# Mutating a nanobody against a SpoVT-AbrB domain-containing protein

The target is a SpoVT-AbrB domain-containing protein from the Asgard group.

Target sequence: MNKEQILRSTLNLNIIENHNLLYFNIPKEIVQKLALTANDLLEYDVRENLFFFRKKGSQSKPKKIQHNIFSGLQVERNVTRNNTVLRTNLPKEVAQPLAIKKGDKVEIIFDGKVIVGHKKL

Starting nanobody, numbered sequentially rather than by an antibody scheme: DVQLVESGGGLVQPGGSLRLSCAASESNFELYVMAWYRQGPGEQRELVAVIVNSRNKAYADSVKGRFTISRDNAKNMVYLLMSNLRPEDTAVYYCNRLYGDPWGQGTQVTVSS

Structure prediction before any mutation:
Amino acid sequence: MNKEQILRSTLNLNIIENHNLLYFNIPKEIVQKLALTANDLLEYDVRENLFFFRKKGSQSKPKKIQHNIFSGLQVERNVTRNNTVLRTNLPKEVAQPLAIKKGDKVEIIFDGKVIVGHKKL
Amino acid sequence: DVQLVESGGGLVQPGGSLRLSCAASESNFELYVMAWYRQGPGEQRELVAVIVNSRNKAYADSVKGRFTISRDNAKNMVYLLMSNLRPEDTAVYYCNRLYGDPWGQGTQVTVSS
Repeated sequence: MNKEQILRSTLNLNIIENHNLLYFNIPKEIVQKLALTANDLLEYDVRENLFFFRKKGSQSKPKKIQHNIFSGLQVERNVTRNNTVLRTNLPKEVAQPLAIKKGDKVEIIFDGKVIVGHKKL
Repeated sequence: DVQLVESGGGLVQPGGSLRLSCAASESNFELYVMAWYRQGPGEQRELVAVIVNSRNKAYADSVKGRFTISRDNAKNMVYLLMSNLRPEDTAVYYCNRLYGDPWGQGTQVTVSS
């Protein structure tokens, strides 16, 4: 794997709503790089105007870093399949502090094993 | 590969200020999410601050309102301005990409009267 694939996925998510829950289709590049399948768990955190997510269990084990992202809230959601696309819920615990709603665009940056996201204006 | 050089640490009294610097030898530096970490005596390394760009930053609760992360992409530099320092801020401070390897030597910050 070359280092360009590890660091350089700046992608946009479209936030969709179904039954008063927010979702997004996971970009194929993220699916491939994280080897996501249905029923994998994503861990979320939120700070300031940023949110973070990663595949549960994929974290490298440097002995000196045991917190996933920040010491704080850790919310988990399943990856699900909708036809040929993998999809996941954007938790209210993430969406509400960031004022993310249906139809908003969210930019994400893939930085190794963690995705960092923020709402686009 | 990436080289990271932290500097600007030192001994400071409670309530004091320091500005840490991080020089990165990385092409396409502006595309990375950069972060500061710290490791106190006998503690695990913890994430302190994250920066995507000037408008998109995040901080650990313990430093919010006191620390400011910034970056200069033209110079491949990341900074951490630390204000109103407390004894519990005593640690070796490291910069890196978010969850990156390898690590630099770090810079020691000691807050003591």

Every structure and binding outcome here is computed rather than measured.

## Round 1

Q: What is the predicted binding consequence of Tyr99Asp in the binder?

A: Improvement. In CDR3, Tyr99 hydrogen-bonds to the backbone of target Asn68 and Ile69. Asp99 bonds instead to the backbone of target Lys113, staying against Val114. Binder Tyr32 and Arg97 also reach target Asp111, the latter through a salt bridge, so the shorter side chain may seat these loops better. This variant becomes the parent sequence.

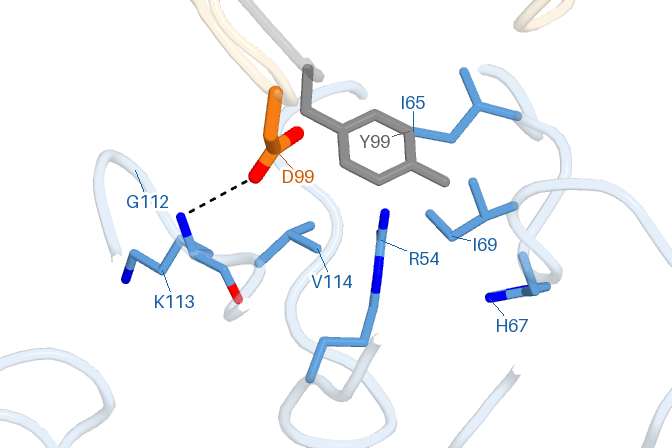
Tyr99Asp, with the old side chain gray, the new one orange, and target residues including Ile69, Lys113 and Val114 blue. Dashes in these pictures mark polar contacts in a single prediction; the description keeps to bonds found in a majority of the models.

## Round 2

Q: What happens to predicted affinity when Asp99Gln is introduced into the binder?

A: Affinity falls. Gln99 rests against target Asp111, giving up the Lys113 backbone bond and the Val114 contact. A short carboxylate probably suits this target loop better than a longer, neutral amide. Asp99 stays.

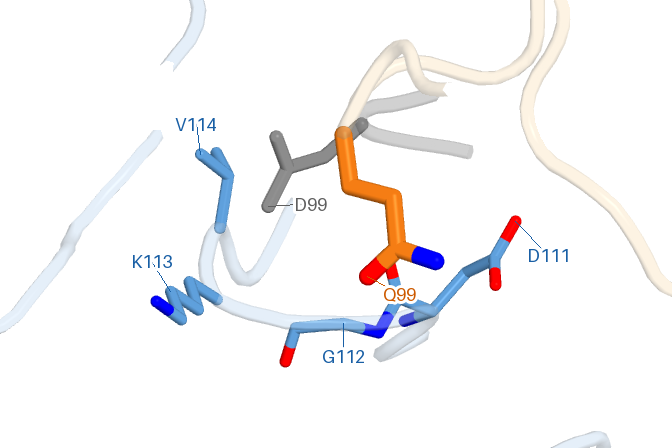
Asp99Gln beside target Asp111, Lys113 and Val114.

## Round 3

Q: What does the binder mutation Ala58Tyr do to modelled affinity?

A: It lowers it sharply. Ala58, in CDR2, nestles against target Arg47 and Phe70. Tyrosine adds a hydrogen bond to Arg47, but the binder shifts, its Leu47 and Val50 leave Phe70, and its Tyr59 loses a backbone bond to target Glu48. The ring seems too bulky and is not kept.

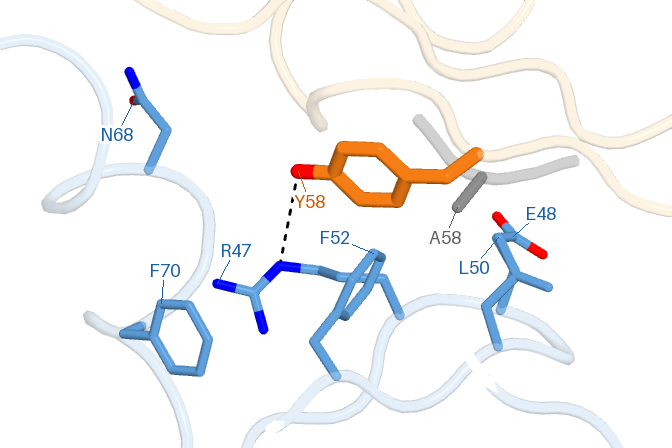
Ala58Tyr among target Arg47, Glu48 and Phe70.

## Round 4

Q: Is Ala58Trp predicted to make this binder stickier?

A: No, much less sticky. Trp58 lies against target Arg47 and Glu48 rather than Arg47 and Phe70. The binder moves and suffers the same neighbouring losses as with tyrosine. New contacts, including binder Leu98 with target Ile69 and Asp111, apparently cannot compensate. Ala58 stays.

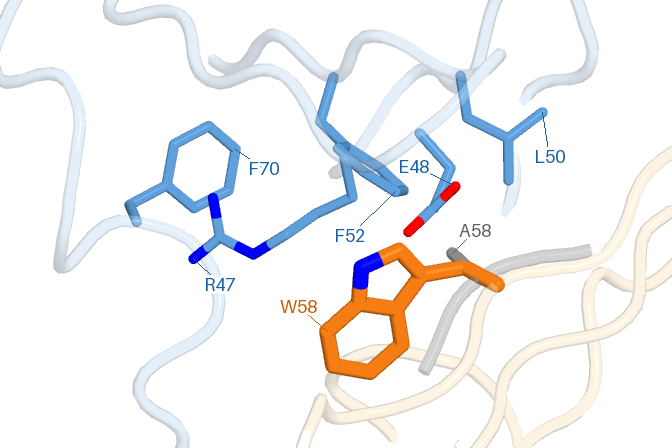
Ala58Trp near target Arg47, Glu48 and Phe70.

## Round 5

Q: If you tried Asn56Tyr with Ala58Ile in the binder, what binding outcome would you expect?

A: A predicted decline. In CDR2, Tyr56 trades asparagine's hydrogen bond to target Asn49 for one to His118. Ile58 reaches target Leu50 and Phe52 but leaves Phe70. The pose changes, drawing binder Val33 off target Ile109 and Val116. Neither mutation can be blamed alone, and both are dropped.

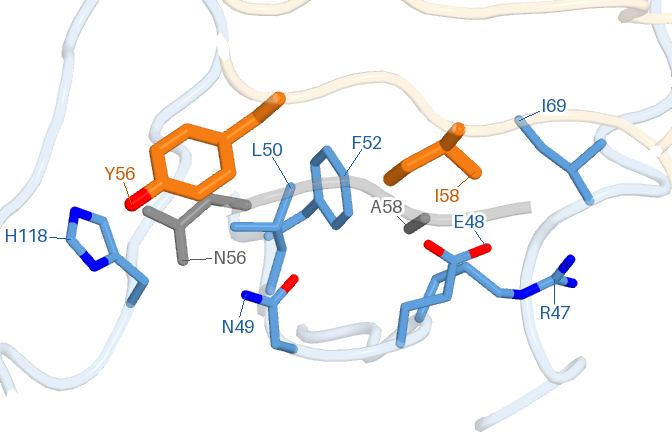
Asn56Tyr and Ala58Ile with target Asn49, Leu50, Phe52 and His118.

## Round 6

Q: With Tyr59Glu and Leu98Asp in the binder, would the modelled complex be more or less stable?

A: Far less stable. In the parent sequence, Tyr59's backbone bonds to target Glu48, and CDR3's Leu98 touches target Phe52 and Val114. The variant cannot be placed reliably, so its contacts are unknown. An acid beside Glu48, or a charge among hydrophobic groups, could each be costly. Neither is kept.

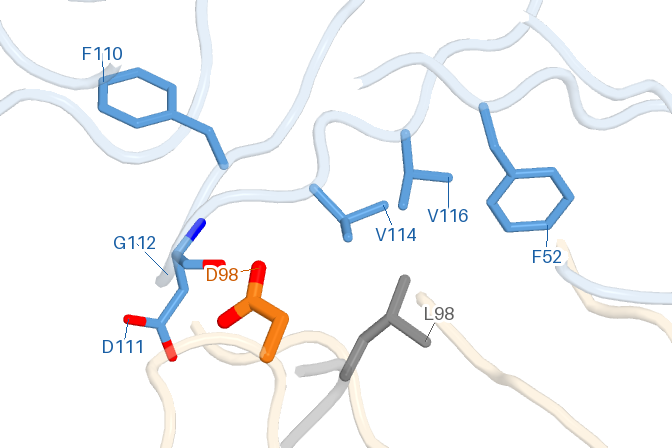
Leu98Asp laid onto the parent's pose, near target Phe52, Val114 and Val116.

## Round 7

Q: Briefly, what is the computed binding consequence of binder mutations Ala58Val and Asp99Tyr?

A: A large decline. The binder repositions, with Val58 meeting target Arg47, Glu48 and Leu50 but missing Phe70. Tyr99 touches target His67 and Val114 without the Lys113 bond. Undoing round 1 probably contributes, leaving valine's share uncertain. The parent sequence stands.

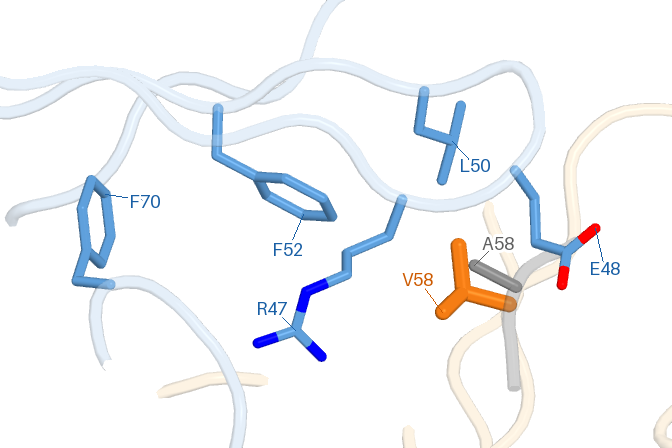
Ala58Val beside target Arg47, Glu48, Leu50 and Phe70.

## Round 8

Q: What happens to predicted affinity when Val33Trp enters the binder?

A: Affinity falls steeply. Val33, in CDR1, sits on target strand residues Ile109 and Val116. Tryptophan spreads further, to Glu107 and His118 among others, but the pose alters and binder Leu47 and Val50 lose target Phe70. Its bulk may lever the binder away from that patch. Val33 stays.

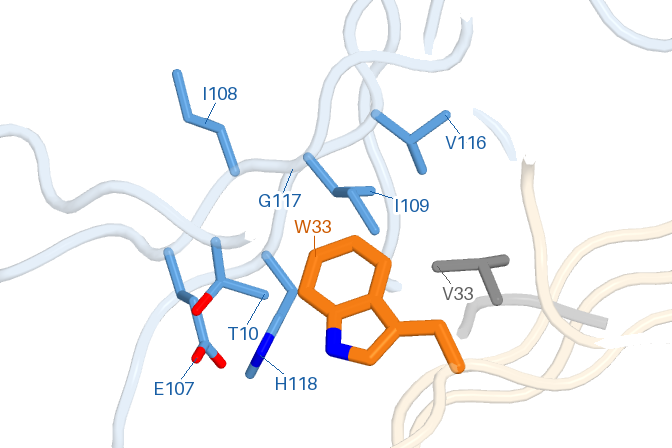
Val33Trp with target Glu107, Ile109, Val116 and His118.

## Round 9

Q: What does Ala58Gly in the binder do to computed affinity?

A: It lowers it greatly. Glycine only grazes target Arg47 through Leu50, the binder shifts, and its positions 47, 50 and 58 all lose target Phe70. Since large rings also fare badly, alanine's methyl probably fills a tight space, though glycine's flexibility may matter too. Ala58 remains.

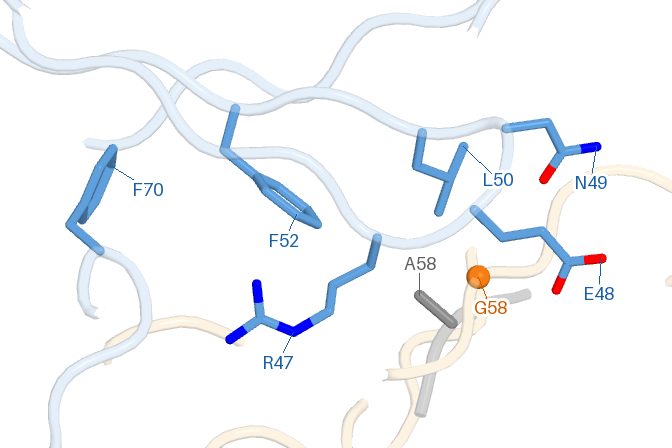
Ala58Gly near target Arg47, Leu50 and Phe70.

## Round 10

Q: Are Asn56Leu and Ala58Met together expected to make this binder stickier?

A: No, far less sticky in the prediction. Leu56 retains target His118, but its side chain cannot hydrogen-bond to Asn49. Met58 reaches target Leu50 and Phe52, while the displaced binder again loses packing around Phe70. Crowding at 58 is plausible but not isolated here. Both are discarded.

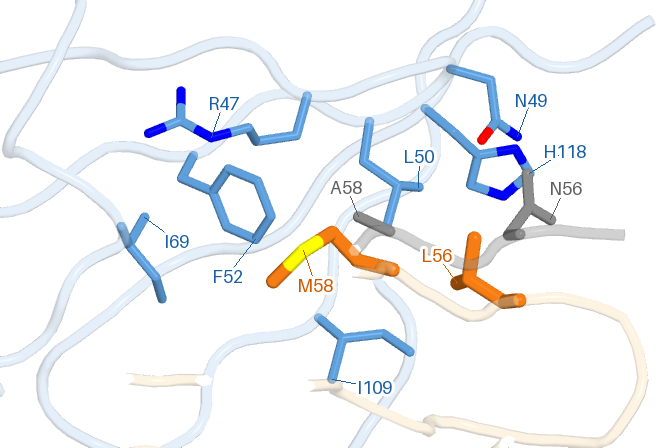
Asn56Leu and Ala58Met among target Asn49, Leu50, Phe52 and His118.

## Round 11

Q: What binding outcome would you anticipate from Asn56Phe with Leu98Ile in the binder?

A: A modelled decline. Phe56 extends to target Leu121 but forfeits the Asn49 hydrogen bond. Ile98 keeps target Phe52 and exchanges Val114 for Val116, and binder Tyr59 loses its bond to target Glu48. The added packing may not repay the lost hydrogen bonds, though either mutation could be responsible. Neither carries forward.

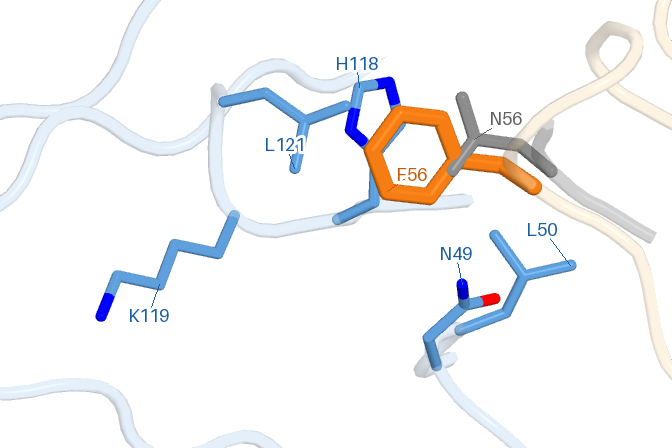
Asn56Phe beside target Asn49, His118 and Leu121.

## Round 12

Q: If Lys57His and Ala58Arg went into the binder, would the predicted complex be more or less stable?

A: Much less stable. Lys57, in CDR2, originally just brushes target Glu48 through Leu50, and the variant yields no dependable pose. Arg58 is the likelier culprit, since it would put bulk and positive charge beside target Arg47, but that is an inference. The parent sequence is unchanged.

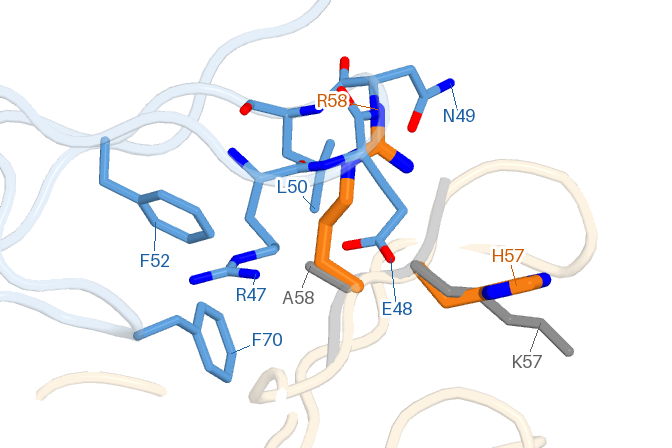
Lys57His and Ala58Arg laid onto the parent's pose, near target Arg47, Glu48 and Phe70.

## Round 13

Q: What is the predicted binding consequence of binder mutations Tyr32Phe and Tyr59Arg?

A: Improvement. In CDR1, Phe32 lies against target Asp111 as tyrosine does. In CDR2, Arg59 preserves the backbone bond to target Glu48 and adds a salt bridge, while binder Lys64 loses its own bridge there. Binder Arg45 also gains a backbone bond with target Gln66. The new charge pair may help, but the mutations are not tested separately. Both join the parent sequence.

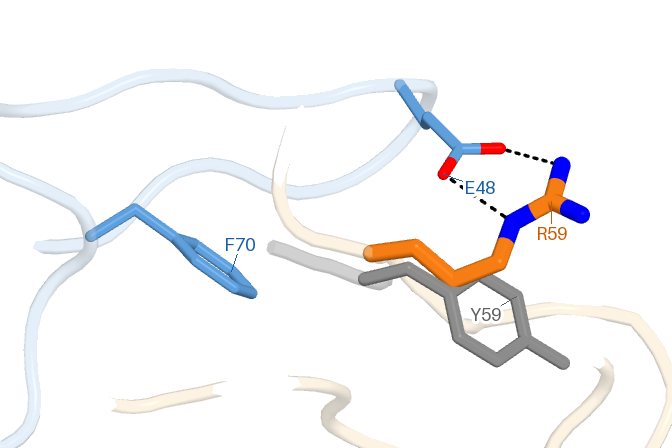
Tyr59Arg with target Glu48 and Phe70.

## Round 14

Q: What happens to modelled affinity when the binder receives Asn28Phe and Asp101Glu?

A: Affinity holds roughly steady. In CDR1, Phe28 keeps asparagine's contact with target Ile6 and adds Lys3. In CDR3, Asp101 has no consistent partner, and Glu101 merely skims target Lys64. Binder Arg45 loses its bond to target Gln66. These changes may be minor or may cancel, and neither mutation is kept.

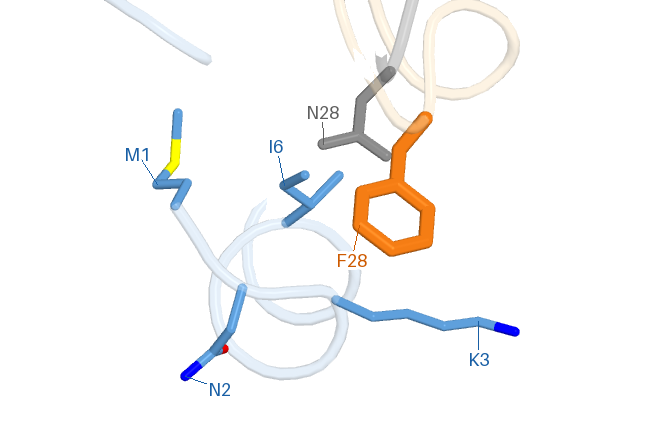
Asn28Phe near target Lys3 and Ile6.

## Round 15

Q: What does Asp101Glu alone do to the binder's predicted affinity?

A: It leaves it essentially unchanged. Neither acid engages the target persistently, so the extra methylene presumably has little to act on. This suggests Asn28Phe is also near neutral. Asp101 stays.

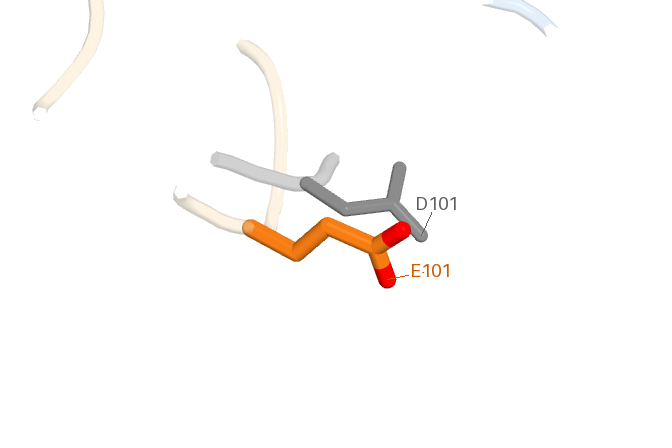
Asp101Glu, with no target residue close enough to draw.

## Round 16

Q: Is Leu31Lys predicted to make this binder stickier?

A: No, about equally sticky. Leu31, in CDR1, leans on Ile6 in a target helix, whereas lysine makes only glancing contact with target Ile109. That hydrophobic contact appears dispensable, though the parent sequence retains leucine.

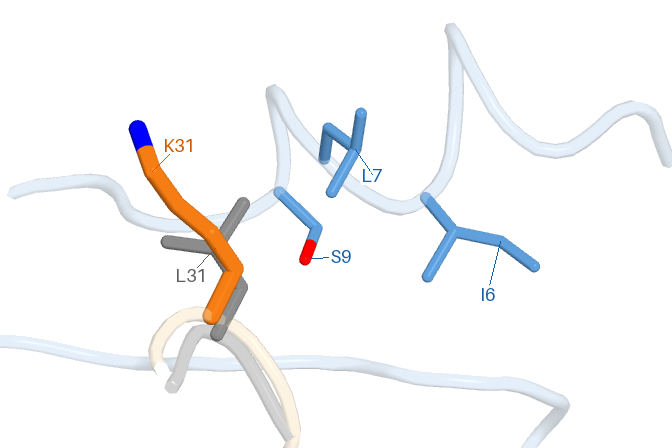
Leu31Lys beside target Ile6, Leu7 and Ser9.

## Round 17

Q: If you combined Leu31Lys and Asp101Glu in the binder, what would you expect for binding?

A: Essentially no predicted change. Lys31 leaves target Ile6 and hardly reaches Arg8 or Ile109. Glu101 now forms a salt bridge with target Lys64, while binder Leu47 loses target Ile69. The bridge may be worth little, or be offset by the losses. Neither mutation is adopted.

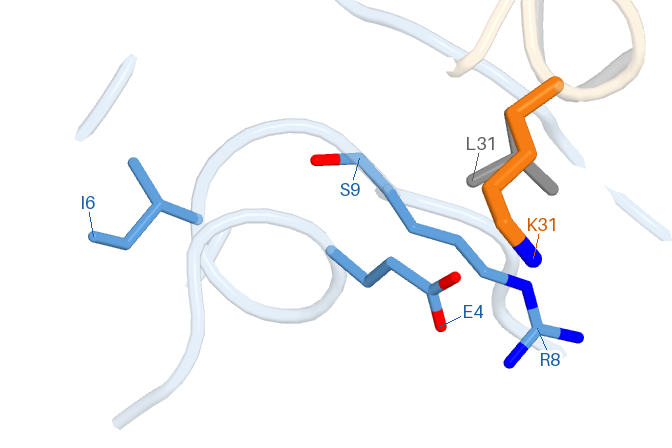
Leu31Lys near target Glu4, Ile6 and Arg8.

## Round 18

Q: With Arg97Asp in the binder, would the computed complex be more or less stable?

A: Less stable. Arg97, in CDR3, forms a salt bridge with target Asp111. Asp97 pairs with target Lys3 instead but puts negative charge close to Asp111. Turning attraction into repulsion probably outweighs the new pairing. Arg97 stays.

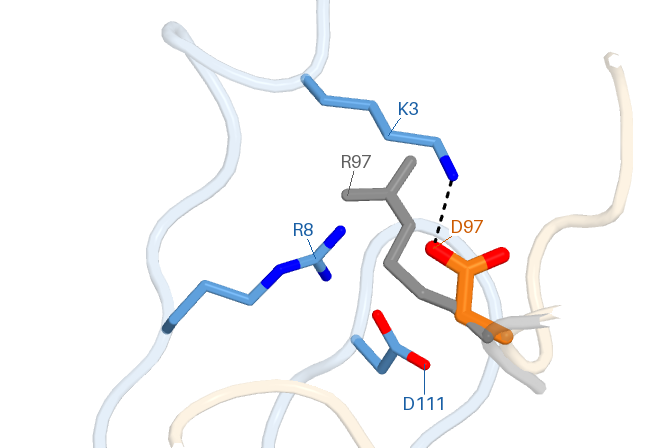
Arg97Asp with target Lys3, Arg8 and Asp111.

## Round 19

Q: Briefly, what is the predicted binding consequence of Leu31Ile in the binder?

A: Practically none. Isoleucine touches target Ile6 just as leucine does, and binder Leu98 picks up target Val114 without evident benefit. Position 31 again seems tolerant, and the parent sequence stands.

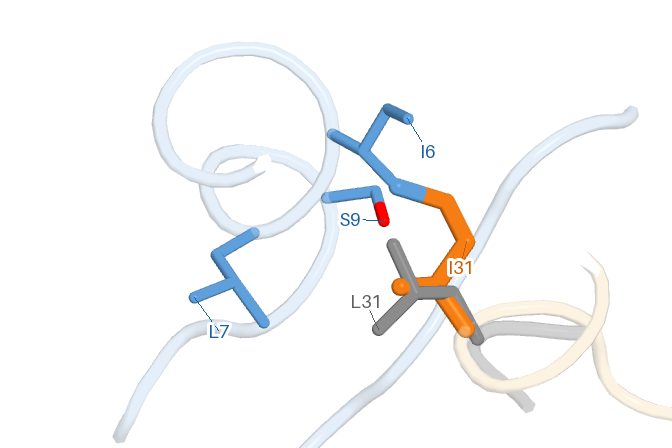
Leu31Ile beside target Ile6, Leu7 and Ser9.

## What the predictions favor

The best design carries Tyr32Phe, Tyr59Arg and Tyr99Asp. Its predicted binding is far better than the starting nanobody's, with moderate confidence in the modelled interface.

Final sequence: DVQLVESGGGLVQPGGSLRLSCAASESNFELFVMAWYRQGPGEQRELVAVIVNSRNKARADSVKGRFTISRDNAKNMVYLLMSNLRPEDTAVYYCNRLDGDPWGQGTQVTVSS

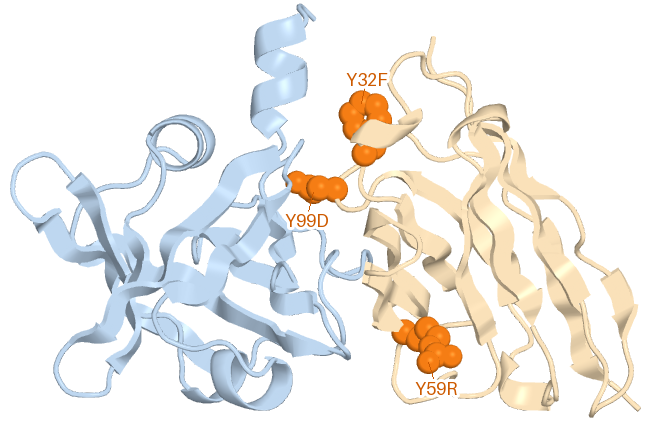
The final complex, with the target pale blue, the binder pale orange, and the Tyr32Phe, Tyr59Arg and Tyr99Asp side chains as orange spheres.

The predictions favor a closely fitted hydrophobic centre. Binder Leu47, Val50, Ala58 and Ala60 gather around target Phe70, binder Val33 covers target Ile109 and Val116, and binder Leu98 meets target Phe52. Position 58 prefers alanine: every variant replacing it fares worse, alone or in combination.

Around that centre they favor matched polar groups: aspartate at binder 99 for the backbone of target Lys113, and arginine at binder 97 for target Asp111. Arginine at 59 facing target Glu48, asparagine at 56 bonding to target Asn49, and leucine at 98 also appear preferred, though only paired mutations test them. Binder positions 31 and 101, and probably 28, tolerate the changes tried without gain.

The predictions disfavor a bulky ring at binder 33, an acid at 97, and extra local contacts that come at the cost of packing around target Phe70.